Edits to a minibinder against a Lacipirellula helix-turn-helix domain

The binder covers a surface of the helix-turn-helix domain protein from Lacipirellula limnantheis where exposed, partly hydrophobic helices meet short strands and a loop rich in basic side chains. The binder itself is a helical chain of 93 residues.

Target sequence: MAVKITSDEIRELLQGSEYPPILRADEAAELLRVPLKTLYVWVASGRLSRCFTKQGKRLLFSRDRLVHAIFNGKEK

Starting binder sequence: SEYVIARILDFAERRARREGATRAFEAMHHMADMFEFLARLGRRALREVERDPGRAEAIYERAGNELFDFMLRNMPEEVARRRREEGGAAANQ

Every structure and every effect on binding described here is computed, and none is measured. Each variant is made from the working design, the best so far, and compared with it. All edits are to the binder.

1. With E26→P and A32→E, the variant is predicted to bind far worse, and the model cannot place it reliably. Binder E26 only grazes the target, but A32 sits against target K54 and L59 and forms a backbone hydrogen bond with K57. Proline may disrupt helix 2, or glutamate may crowd this close approach.

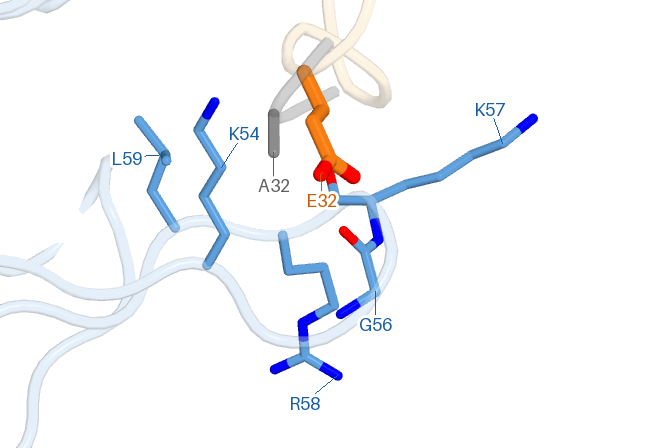
A32→E is shown near target K54, K57 and L59, with the old side chain gray, the new one orange and target residues blue. In every panel, a dashed line is a polar contact in that particular model; some don't hold up in repeat predictions, and the text doesn't count them.

2. I5→E with D10→A is predicted to bind far worse, with no dependable binding position. In helix 1, I5 rests on target V41, A44 and S45, while D10 forms a salt bridge with target K37. The pair puts charge on a largely nonpolar patch and removes charge where it had a partner.

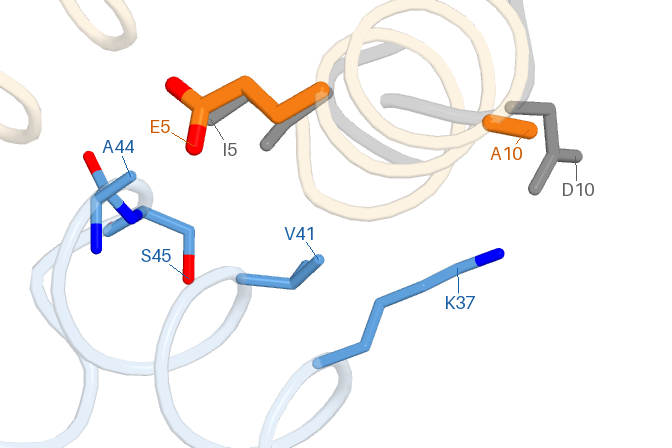
I5→E and D10→A are shown with target K37, V41, A44 and S45.

3. The variant carrying E13→R and F35→L is predicted to bind worse, and its placement is uncertain. Binder E13 pairs with target K37, which arginine would tend to repel. F35, in helix 3, lies against target Y40, V43 and L59, so shrinking it also changes the fit, and the two effects cannot be separated.

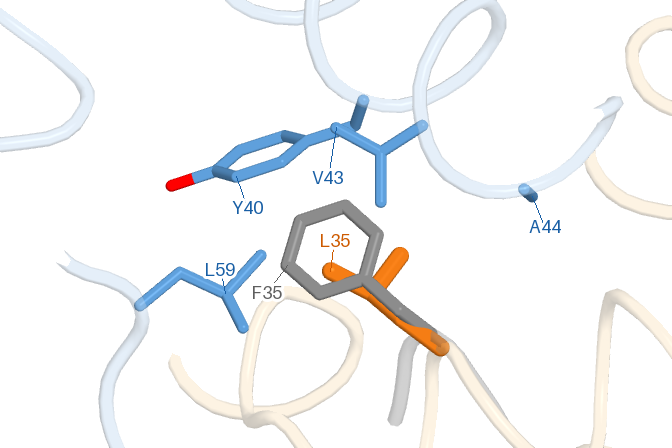
F35→L is shown beside target Y40, V43, A44 and L59.

4. E2→A and I5→D give a variant predicted to bind far worse, without a reliable pose. Binder E2 touches target V41 and forms a salt bridge with R47, which alanine cannot do. Aspartate at position 5 is probably too short and polar to cover target V41 and A44.

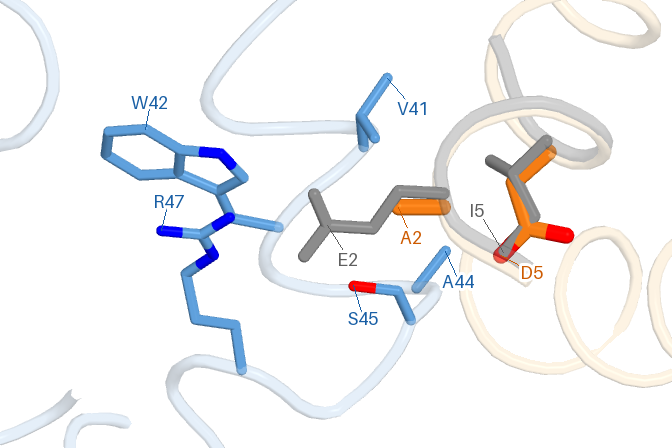
I5→D and E2→A are laid onto the earlier design's pose near target V41, A44, S45 and R47.

5. Combining E2→V, I5→T, A32→L and L38→F yields a variant predicted to bind far worse, which the model fails to dock convincingly. Valine gives up the charge facing target R47, and threonine offers less nonpolar surface. In helix 3, bulk is added at A32 and at L38, which contacts target A44. Any of these could be responsible.

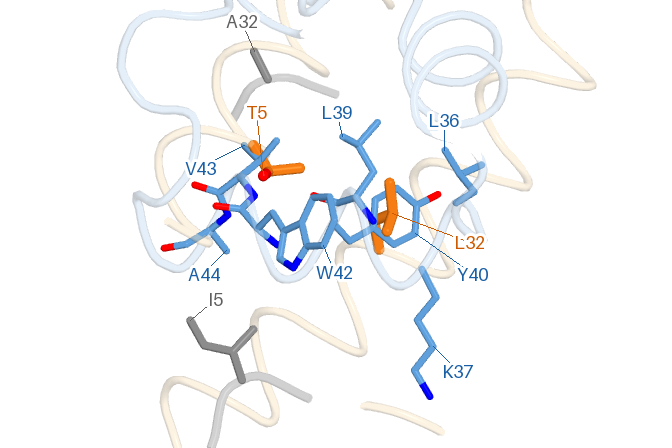
A32→L and I5→T are laid onto the earlier design's pose, with target K37, Y40, V43 and A44 among the residues drawn.

6. With E2→Q and I5→L, the binder is predicted to bind worse, and its pose is doubtful. Both edits are conservative, yet glutamine cannot form a salt bridge with target R47, and leucine branches differently against target V41. Charge, shape or both seem to matter here.

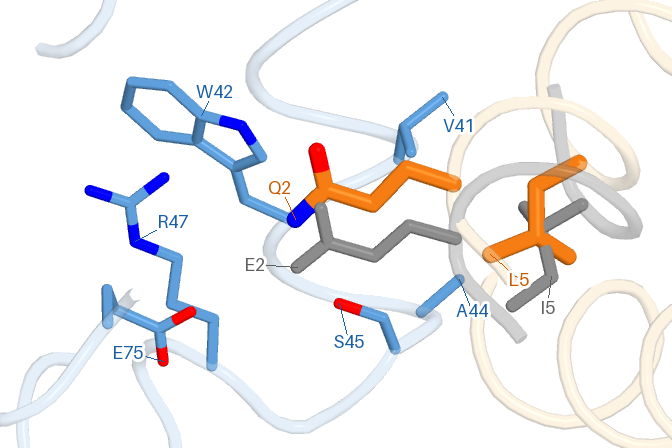
I5→L and E2→Q are shown with target V41, A44, S45 and R47.

7. T22→N, H29→M, H30→Y and M31→D together are predicted to bind better and are carried forward. Position 22 makes no lasting contact before or after. H29 met target Y40, partly through a backbone hydrogen bond, whereas M29 spreads across L36, K37 and Y40. H30 only brushed the target's K57 to L59 stretch, but Y30 lies on target A25, D26 and L36. In the following loop, D31 turns a glancing contact with target K57 into a salt bridge, and binder D33 and N74 also engage that lysine. Broader coverage and better charge pairing plausibly share the credit.

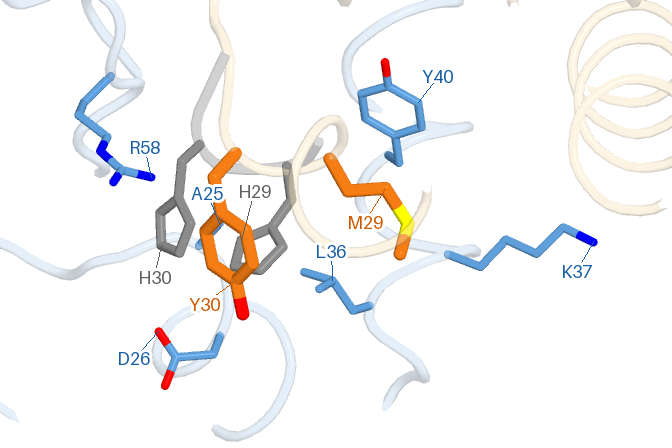
H30→Y and H29→M are shown among target A25, D26, L36, K37 and Y40.

8. The pair D31→Y and A32→S is predicted to bind worse. Tyrosine leans on target K57 and R58 but cannot keep the salt bridge, and binder D33 and N74 lose their bonds to K57. Serine adds a hydrogen bond to that lysine's backbone, apparently too little to compensate.

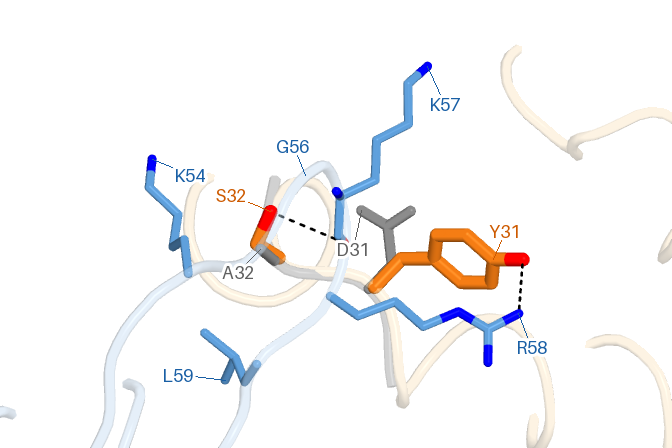
A32→S and D31→Y are shown beside target K54, K57, R58 and L59.

9. L72→E in helix 4 and R82→A in helix 5 are predicted to bind better, and both join the working design. Neither position holds a contact with the target before or after. Binder M28 gains a backbone hydrogen bond to target Y40, but the contacts do not explain how these edits help.

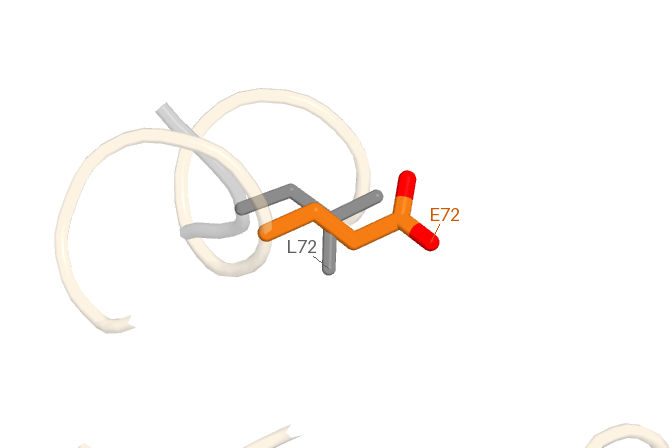
L72→E is shown with no target residue close enough to draw.

10. A variant with L9→I and D31→S is predicted to bind worse. L9 reaches target K37 and Y40, whereas isoleucine reaches only K37. Serine leaves just a faint contact with target K57 in place of the salt bridge, and binder M28 loses its bond to target Y40. Either edit could loosen the interface.

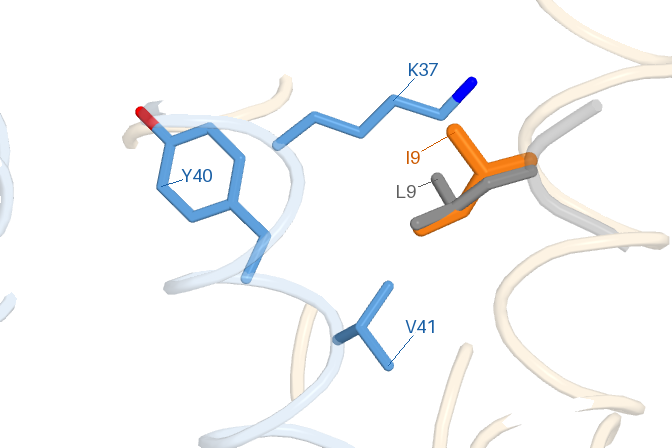
L9→I is shown next to target K37, Y40 and V41.

11. D31→W with E36→Y is predicted to bind worse. The acids formed salt bridges with target K57 and K54, respectively, while the rings only skim that region. These lysines appear to prefer an opposite charge to aromatic bulk.

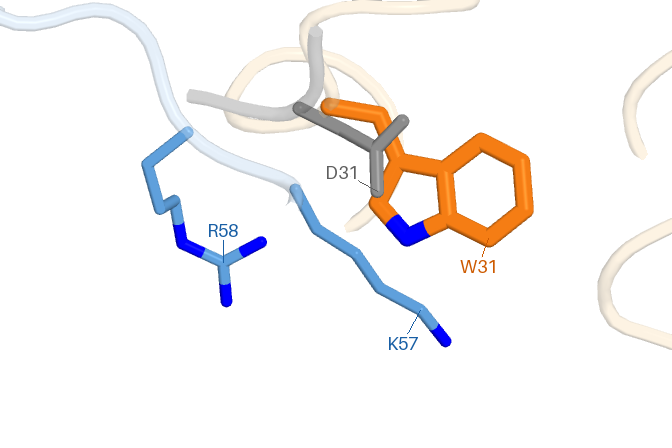
D31→W is shown near target K57 and R58.

12. With E2→R, M29→F, Y30→H and D31→A, the variant is predicted to bind far worse and has no trustworthy pose. Arginine brings like charge toward target R47, and alanine forfeits the pairing with target K57. The helix 2 residues covering target L36 also change, so the cause is unresolved.

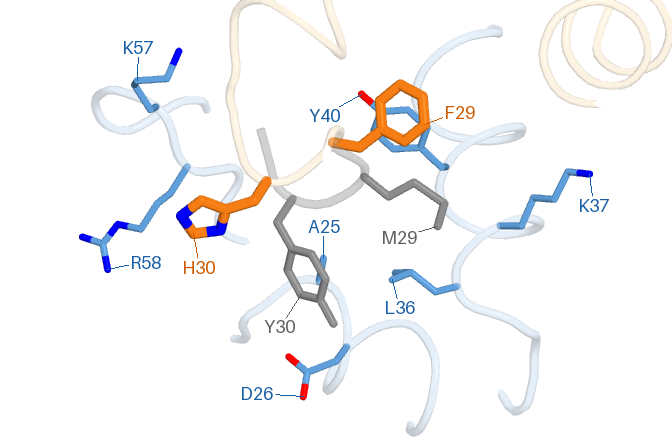
Y30→H and M29→F are laid onto the earlier design's pose near target A25, D26, L36, K37 and Y40.

13. S1→Q, D10→N, E13→M and Y30→A make a variant predicted to bind far worse, again without a settled position. Binder S1 is marginal to the interface. The likelier costs are neutralizing the acids that face target K37 and removing the ring that covers target A25, D26 and L36.

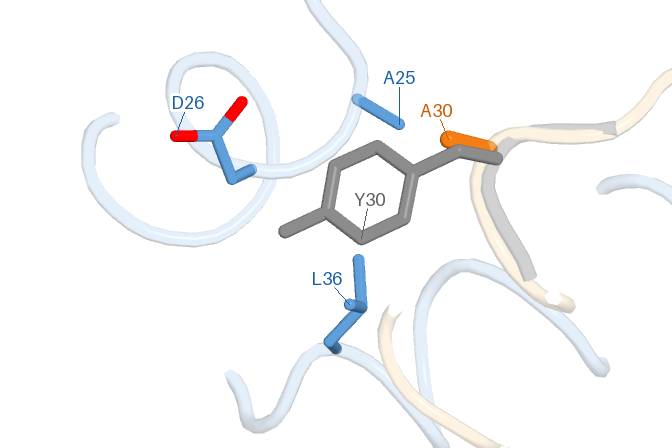
Y30→A is shown with target A25, D26 and L36.

14. The combination L9→Y, E13→D, D33→E and A39→R is predicted to bind worse. Tyrosine keeps leucine's contacts, and arginine meets target A44 more fully than alanine did. However, the shorter D13 loses target K37, and the longer E33 loses the salt bridges to target K54 and K57. The length of an acid seems to matter along with its charge.

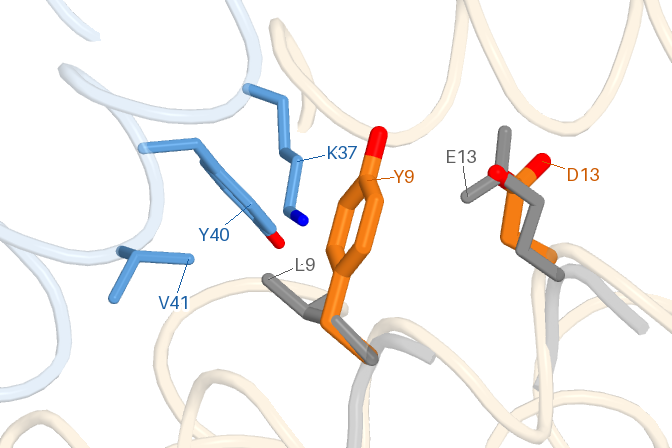
L9→Y and E13→D are shown beside target K37, Y40 and V41.

15. M28→E and L38→W are predicted to bind far worse, leaving the placement unresolved. Binder M28 bonds to target Y40 through its backbone, so a new side chain would probably act indirectly. L38 fits against target Y40 and A44, where tryptophan may be too large.

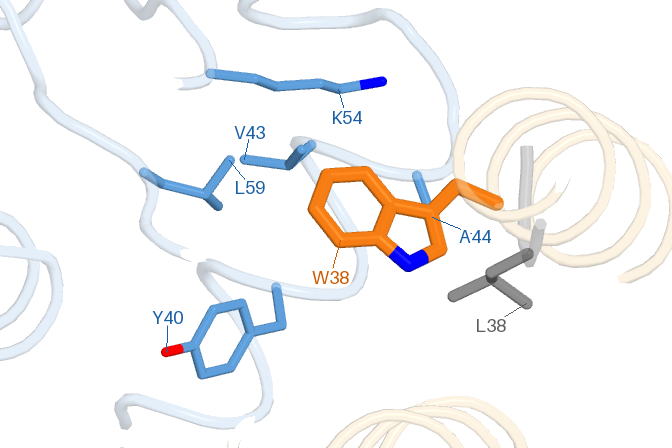
L38→W is shown with target Y40, V43 and A44.

16. With E26→W and Y30→F, the variant is predicted to bind worse. Tryptophan gains a contact with target L36, and phenylalanine keeps tyrosine's partners, although binder L9 loses target K37. The missing hydroxyl or the added bulk may be responsible, but the contacts offer no clear explanation.

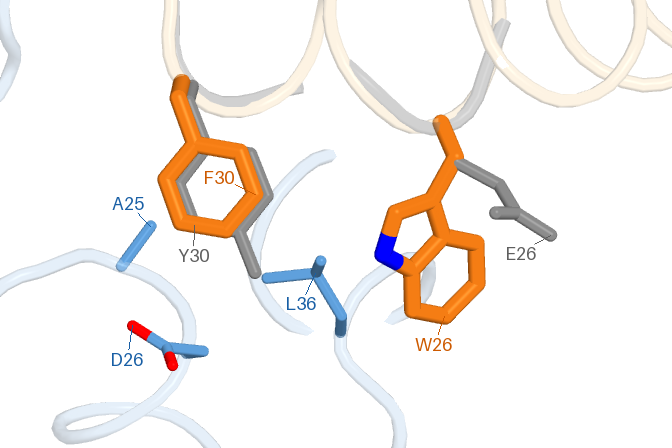
Y30→F and E26→W are shown near target A25, D26 and L36.

17. S1→E together with A39→E is predicted to bind far worse. Position 1 shifts from grazing target S45 to grazing A44, and E39 presses on A44, which alanine scarcely reached. Both carboxylates approach the end of a target helix where backbone carbonyls may disfavor negative charge, though this is only an inference.

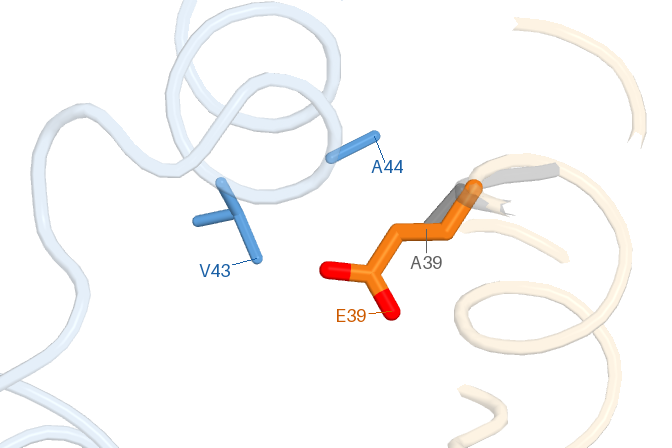
A39→E is shown beside target V43 and A44.

18. F35→A with A39→K is predicted to bind far better, and both edits are kept. Alanine retains the contact and backbone hydrogen bond with target Y40 while giving up V43, A44, F52 and L59, and K39 lies against target A44. Binder Y30 gains a backbone hydrogen bond with target L59, and D31 gains one to target Y40, although binder E36 loses its salt bridge to target K54. Removing the ring may let the neighboring backbone settle closer. Neither edit is tested alone, and earlier variants containing L35 or R39 are predicted to bind worse, so no simple rule of size or charge follows.

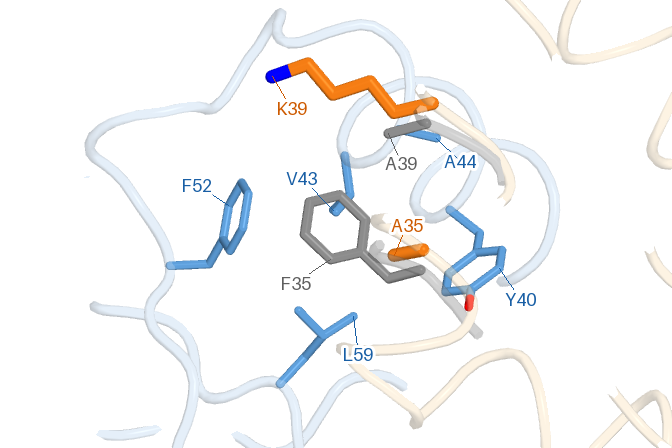
F35→A and A39→K are shown with target Y40, V43, A44, F52 and L59.

Variant 18 is the best design overall. It carries T22→N, H29→M, H30→Y, M31→D, F35→A, A39→K, L72→E and R82→A, has a confidently modelled interface, and is predicted to bind far better than the start.

Final binder sequence: SEYVIARILDFAERRARREGANRAFEAMMYDADMAEFLKRLGRRALREVERDPGRAEAIYERAGNELFDFMERNMPEEVARARREEGGAAANQ

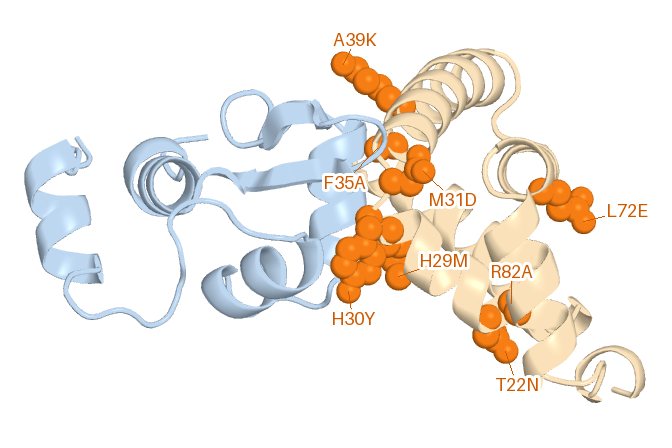
The final complex is shown with the target pale blue, the binder pale orange and the side chains that differ from the start as orange spheres.

The predictions favor a binder that covers the target's exposed helical face and supplies acids to the basic residues around it. The nonpolar contacts come from binder I5 on target V41 and A44, L9 and L38 on target Y40, and M29 and Y30 over target L36. The favored acids are E2 for target R47, D10 and E13 for target K37, D31 for target K57, and D33 for target K54 and K57. Small residues at binder positions 32 and 35 accompany close backbone hydrogen bonds, with alanine at 35 favored together with lysine at 39.

The predictions argue against neutralizing or reversing those acids, changing their length at 13 and 33, placing polar residues at 5, adding bulk at 32 or 38, and putting acids at 1 and 39. Because every variant combines edits, these preferences are better supported as a pattern than at any single position.